# Reading a minibinder's interface, one round at a time

The surface this minibinder covers is a largely nonpolar patch of loops, strands and helices, dotted with arginines. It belongs to a putative restriction endonuclease domain-containing protein from Gloeobacter.

Target sequence: MIARLKQSLLGWVEPLGLGVVLDRGGCNATAPDLAFLAMNRLRNAPFRLGLPVPDLVVKVESAPSQREALTRQIQSWLDRGVVVCLLVETWAKTVSIFREGQVVTLGLEEVLSLPEILPGWEWKLAAL

Starting binder: MSSRLSPEERRYRRLLKRFIELYERDPAEAERFLAENGEPSPFSIADPYQYARARYAYLLERD

Predicted starting complex, target first:
Amino acid sequence: MIARLKQSLLGWVEPLGLGVVLDRGGCNATAPDLAFLAMNRLRNAPFRLGLPVPDLVVKVESAPSQREALTRQIQSWLDRGVVVCLLVETWAKTVSIFREGQVVTLGLEEVLSLPEILPGWEWKLAAL
Amino acid sequence: MSSRLSPEERRYRRLLKRFIELYERDPAEAERFLAENGEPSPFSIADPYQYARARYAYLLERD
């Protein structure tokens, strides 16, 4: 579940001062379930109350019928400058990694790493 | 000792603190404050409270 992913990200990010991990607040169904904003983006963000473009967003896909809408939303986020989007496909027990121009899908026996934004961080998908 | 924050950064820190305190007391009033002092984000990824707290903590560590 997404809660274990959040705890893994926090356990890596906070001791190393790499940035901030945010979860979805309230009932905004179109918002990502998690976001990571690297320290460089946090430092350089505008002096306003709205969230700047994060480095990582995570969204849960609970059913295959959601795929088309979620893929469009993910592409919009990448177009706006998000570096990596994760789609956690709980119905299939997979994680799809969306980067500009590519999609890679991992199963439970594989290890997730995102070296371009979280160097050294790994997460075993069996922990889903 | 001298602050590492610019005058603009100090004003922003005060804005964040007001928003944080208001949200903890009355979220509806905080949302009006947000409308007056924030910009709509195309990424409503976290509620503005979580972001404001993170940003405020960062600025405190630099001061």

The binder has three helices, with a loop between the second and third. Each round makes substitutions in the running best and is compared with it. All structures and binding changes here are computed, not measured.

## 1. E39D/F43Y/Y58E

Problem: Explain what E39D/F43Y/Y58E does to binding.

Solution: It leaves predicted binding about unchanged and is set aside. In the binder's loop, Asp39 preserves the salt bridge to target Arg48, while Tyr43 keeps target Arg80 but loses Val53, Trp77 and Val82. On the third helix, Glu58 trades packing against target Met39 for a salt bridge to Arg43. Gains and losses may cancel.

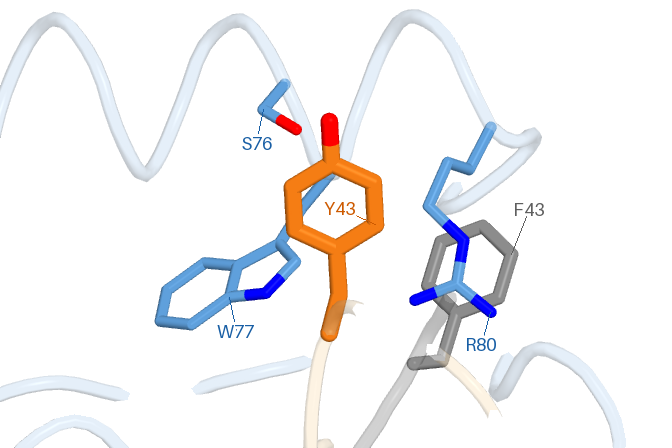
F43Y near target Ser76, Trp77 and Arg80, with the old side chain gray, the new one orange and target residues blue. These views use one predicted model apiece and draw its polar contacts as dashes; the text follows the consensus of the predictions, so the two can differ.

## 2. Y12F

Problem: Give me a call on Y12F: keep, cut, or indifferent?

Solution: Cut; predicted binding worsens. On the binder's first helix, the ring still rests against target Phe47 and Arg48. Without its hydroxyl, however, it cannot hydrogen-bond to the Arg48 backbone, which probably accounts for the cost.

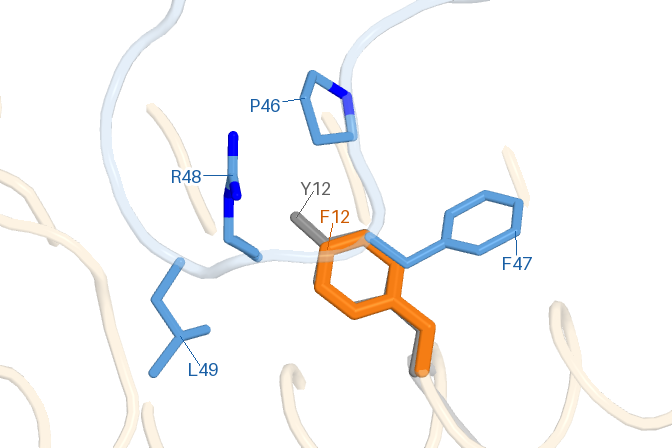
Y12F beside target Phe47 and Arg48.

## 3. Y12F/Y51V/Y58D

Problem: True or false: Y12F/Y51V/Y58D would boost affinity.

Solution: True, predicted affinity goes up, and this becomes the running best. Phe12 again lacks its hydrogen bond. On the binder's third helix, Tyr51 lay against target Leu37 and the stretch from Leu49 to Pro52, whereas Val51 retains only Pro52. Asp58 sheds packing but forms a salt bridge with target Arg43. Since Y12F alone is unfavorable, the gain presumably involves the other substitutions, which we cannot separate.

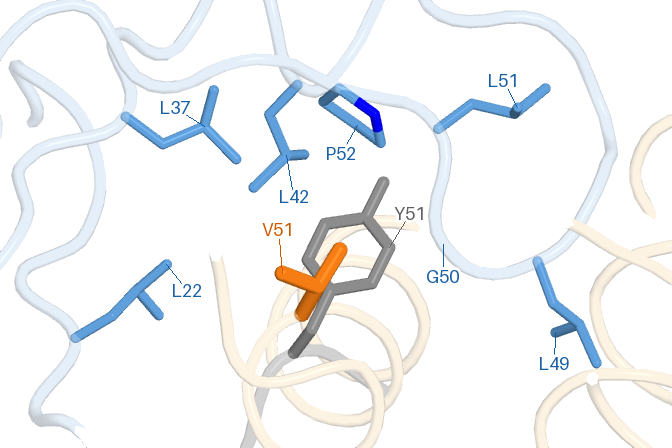
Y51V amid target Leu37, Leu49, Leu51 and Pro52.

## 4. G38D/I45V/R55K

Problem: Does G38D/I45V/R55K enhance binding?

Solution: No, it sharply reduces predicted binding, and no reliable pose emerges. In the running best, loop residue Gly38 grazes the target, Ile45 meets a patch including target Pro54 and Trp77, and Arg55 hydrogen-bonds to the backbone of target Leu42, Ala45, Pro46 and Arg48. Lysine would struggle to reproduce that network, but any of the substitutions could contribute.

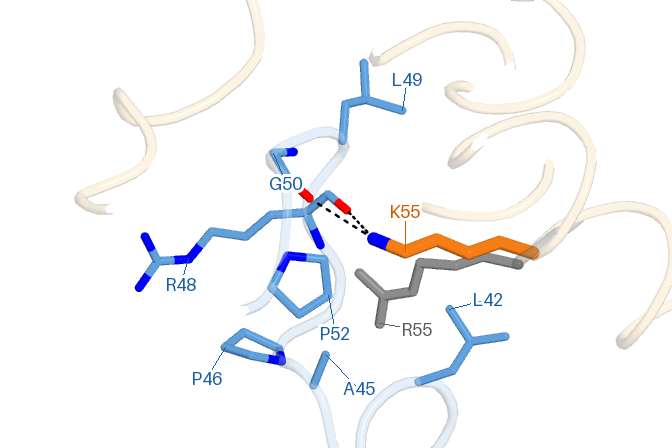
R55K near target Leu42, Ala45, Pro46 and Arg48.

## 5. A54L

Problem: Explain what A54L does to binding.

Solution: It impairs predicted binding, so Ala54 stays. Leucine on the third helix extends the contact from target Val20 to Met39 and Leu42, but the pose shifts. Binder Ile45 leaves target Pro54 and Trp77, and binder Gln50 loses its bond to the target Asp23 backbone. The local gain seems to be paid for elsewhere.

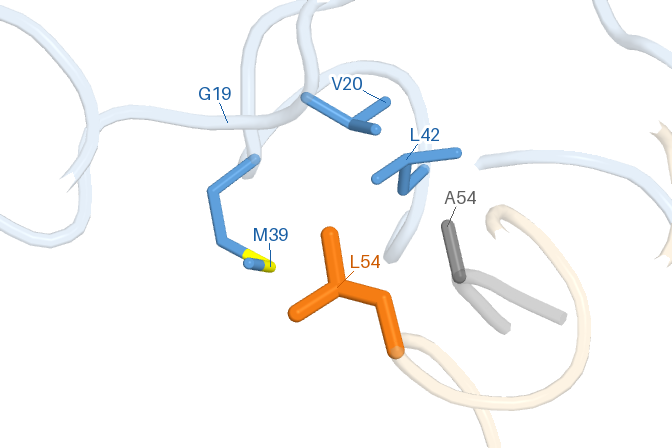
A54L beside target Val20, Met39 and Leu42.

## 6. P42Y/F43G

Problem: Keep, cut, or indifferent on P42Y/F43G?

Solution: Keep; predicted binding improves, giving a new running best. In the binder's loop, Pro42 had no lasting contact, while Tyr42 lies against target Gly50, Pro52 and Val53 and hydrogen-bonds to the Pro52 backbone. Position 43 only brushes the target, before and after. Tyrosine suits a nonpolar surface with exposed backbone, though glycine's flexibility may help place it.

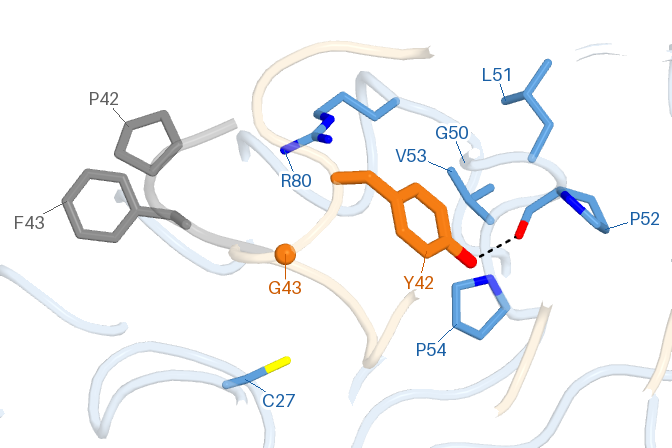
P42Y/F43G near target Gly50, Pro52, Val53 and Arg80.

## 7. D47N

Problem: True or false: D47N would boost affinity.

Solution: False; predicted affinity goes down, so Asp47 stays. Aspartate on the third helix only skims the target, whereas asparagine bonds to the backbone of target Asp23 and Arg24 and touches Cys27. Elsewhere, binder Gly38 loses a hydrogen bond to target Arg48, and binder Gln50 leaves target Leu22. These contacts do not clearly explain the decline.

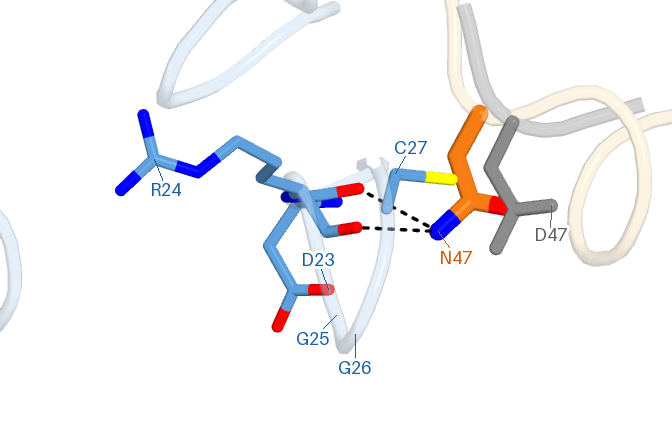
D47N beside target Asp23, Arg24 and Cys27.

## 8. L15V

Problem: Does L15V enhance binding?

Solution: No, predicted binding is essentially unaltered, and Leu15 stays. Valine on the first helix still reaches target Leu49, although binder Leu16 no longer does. Several binder side chains surround that leucine, which may make a shorter one tolerable.

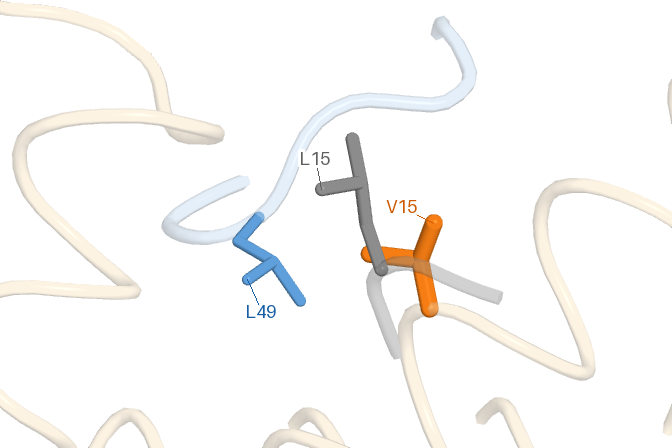
L15V beside target Leu49.

## 9. L15F/L16A/R55K

Problem: Explain what L15F/L16A/R55K does to binding.

Solution: It greatly impairs predicted binding and is dropped. Binder Phe15 holds target Leu49, but Ala16 loses it, as do the second helix's Phe33 and Leu34. Binder Lys55 bonds to the target Leu42 backbone, replacing arginine's bonds to target Ala45, Pro46, Arg48 and Leu51. Both the nonpolar cluster and the polar network thin out, and either could be responsible.

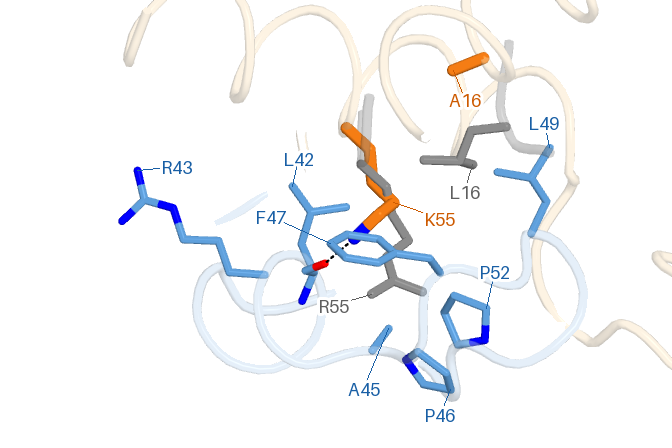
R55K and L16A near target Leu42, Ala45, Pro46 and Leu49.

## 10. A46W

Problem: What is your call on A46W: keep, cut, or indifferent?

Solution: Cut; predicted binding worsens severely. Alanine on the third helix touches target Pro54, while tryptophan instead meets Leu22, Pro32 and Ala35. Binder Phe12 loses target Leu49, and binder Glu39 and Tyr42 lose target Gly50. The bulky ring probably disturbs how the binder sits.

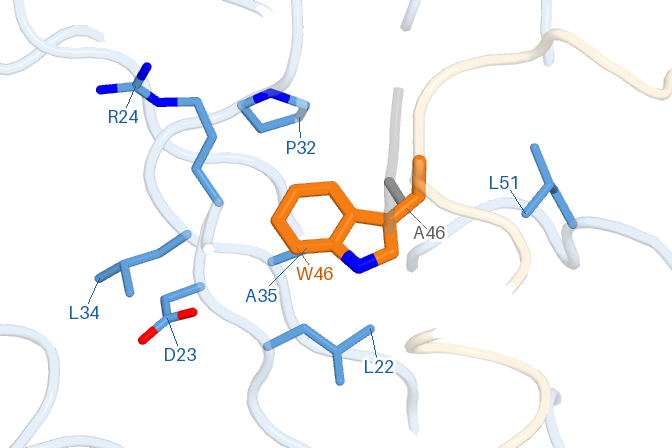
A46W among target Leu22, Pro32 and Ala35.

## 11. L34I/E39G/D58Y

Problem: True or false: L34I/E39G/D58Y would boost affinity.

Solution: False; predicted affinity stays roughly level, and the running best stands. Binder Ile34 keeps target Leu49. Gly39 gives up the salt bridge to target Arg48 and the backbone bond to Leu49. Tyr58 still lies against target Leu42 and Arg43, without a salt bridge. Neither charge pair appears essential in this combination.

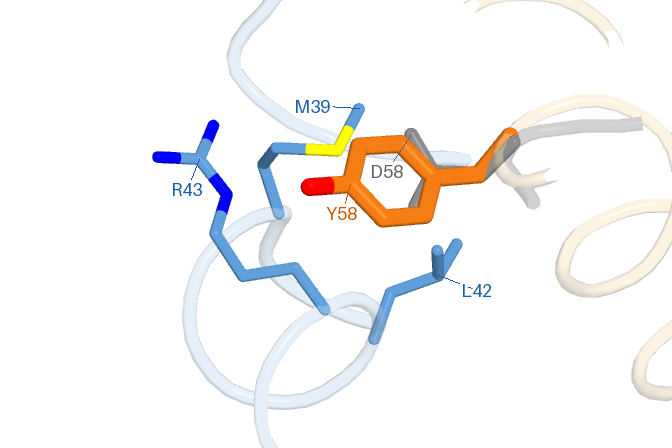
D58Y beside target Met39, Leu42 and Arg43.

## 12. N37V/P40W

Problem: Does N37V/P40W enhance binding?

Solution: No, it strongly reduces predicted binding and is discarded. Position 37 on the second helix only grazes target Leu49 either way. In the binder's loop, Pro40 made little contact, while Trp40 presses against target Leu49 and Gly50 and bonds to the Leu49 backbone. Binder Gly38 and Glu39, however, lose their backbone hydrogen bonds to target Arg48 and Leu49, suggesting an unfavorably rearranged loop.

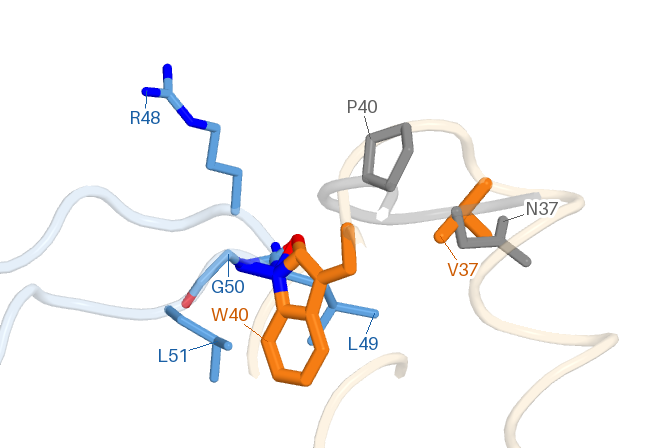
P40W and N37V near target Arg48, Leu49 and Gly50.

## 13. A54Y

Problem: Explain what A54Y does to binding.

Solution: It leaves predicted binding about the same, so alanine remains. Tyrosine adds target Leu22 and Leu42 to the Val20 contact, while binder Val51 loses target Leu37. Size alone therefore cannot explain leucine's cost in round 5; the accompanying shift in pose is the likelier cause.

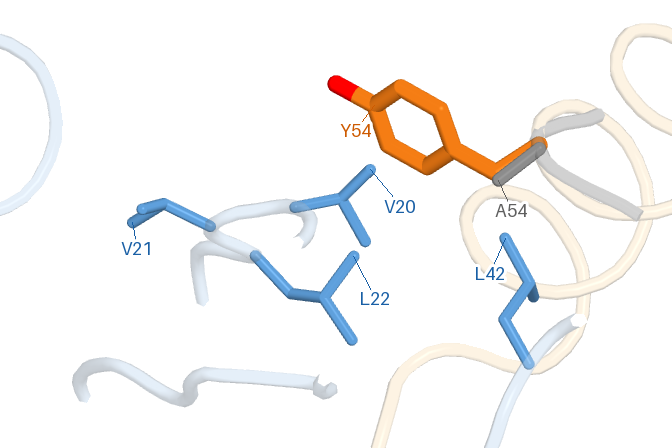
A54Y against target Val20, Leu22 and Leu42.

## 14. I45V/D58H

Problem: Give me a call on I45V/D58H: keep, cut, or indifferent?

Solution: Cut; predicted binding worsens. The shorter Val45 loses target Val53, His58 loses the salt bridge to target Arg43, and binder Tyr42 lets go of target Pro52. Round 11 tolerates losing that bridge, so looser packing around positions 42 and 45 is a plausible cause, though neither substitution is isolated.

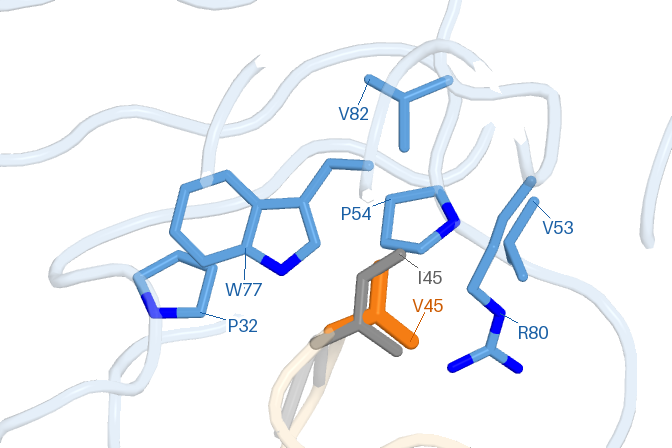
I45V near target Val53, Pro54, Trp77 and Arg80.

## 15. Q50G/D58R

Problem: True or false: Q50G/D58R would boost affinity.

Solution: False; predicted affinity falls steeply, with no trustworthy pose, and the pair is dropped. Glycine removes the side chain with which binder Gln50 touches target Leu22 and bonds to Asp23, and it may destabilize the third helix. Arg58 would put a positive charge beside target Arg43. Either could be damaging.

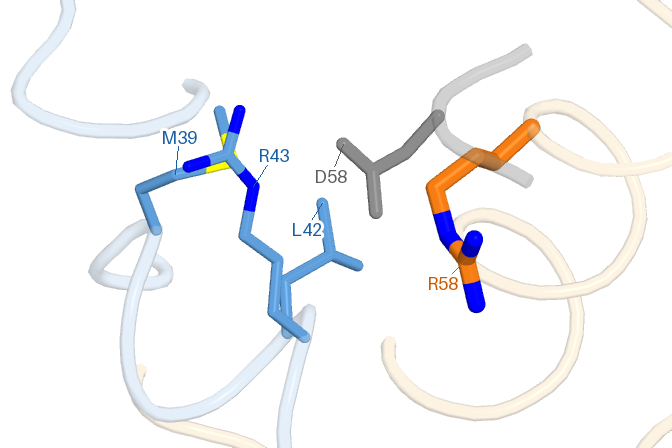
D58R overlaid on the earlier pose near target Met39, Leu42 and Arg43.

## 16. P48N

Problem: Does P48N enhance binding?

Solution: Yes, it enhances predicted binding and becomes the running best. Proline on the third helix only brushed target Cys27, while asparagine rests on target Leu51. The pose shifts, bringing binder Ser41 onto target Leu51 and binder Tyr42 onto target Pro32, at the expense of some contacts with target Arg48 and Leu49. Removing the rigid proline may let the binder settle better.

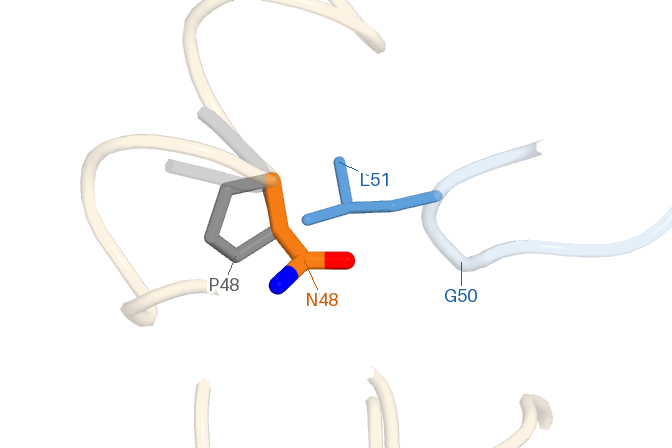
P48N beside target Gly50 and Leu51.

## 17. F33Y/R55L

Problem: Explain what F33Y/R55L does to binding.

Solution: It impairs predicted binding and is not kept. Binder Tyr33 preserves the contact with target Leu49. Leu55 still touches target Leu42, but its side chain cannot donate arginine's hydrogen bonds to the backbone of target Leu42, Ala45 and Pro46. That loss is the likelier cause, although the added hydroxyl at position 33 could contribute.

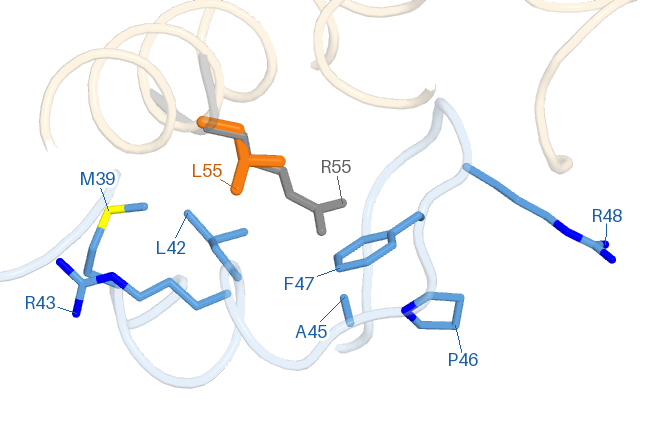
R55L near target Leu42, Ala45 and Pro46.

## What the target wants

The overall best comes from round 16 and carries Y12F/P42Y/F43G/P48N/Y51V/Y58D. It is predicted to bind far better than the start, with a confidently modelled interface.

Final binder: MSSRLSPEERRFRRLLKRFIELYERDPAEAERFLAENGEPSYGSIADNYQVARARYADLLERD

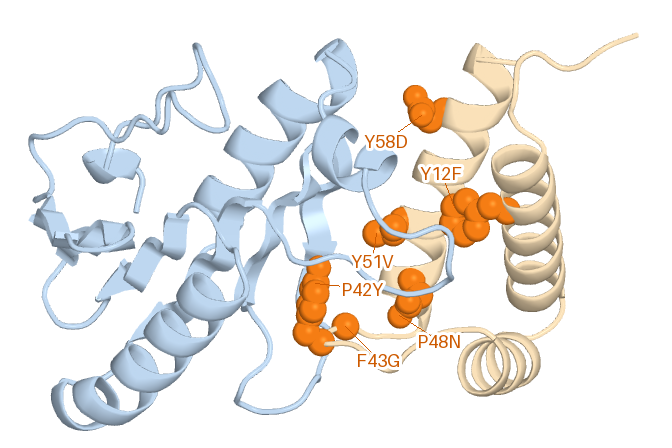
The final complex, with the target pale blue, the binder pale orange and side chains that differ from the start as orange spheres.

The predictions favor nonpolar side chains at binder positions 15, 19, 33 and 34 around target Leu49, and an aromatic ring at 12 against target Phe47 and Arg48. They also favor Tyr42, paired with Gly43, covering target Pro32, Leu51, Pro54 and Trp77 while bonding to the Pro52 backbone.

On the binder's third helix, they favor asparagine over proline at 48, aspartate over asparagine at 47, and Gln50 and Val51 along the target strand around Leu22. Arg55 appears to be an anchor to the target's backbone: every variant replacing it fares worse, though each carries other substitutions. Acidic residues at binder positions 39 and 58 complement target Arg48 and Arg43, but seem replaceable.

The predictions discourage tryptophan at binder position 46 and leucine at 54 and, less certainly, tryptophan at 40, valine at 45, glycine at 50 and arginine at 58. Added contacts are a poor bargain when they displace those already holding the binder in place.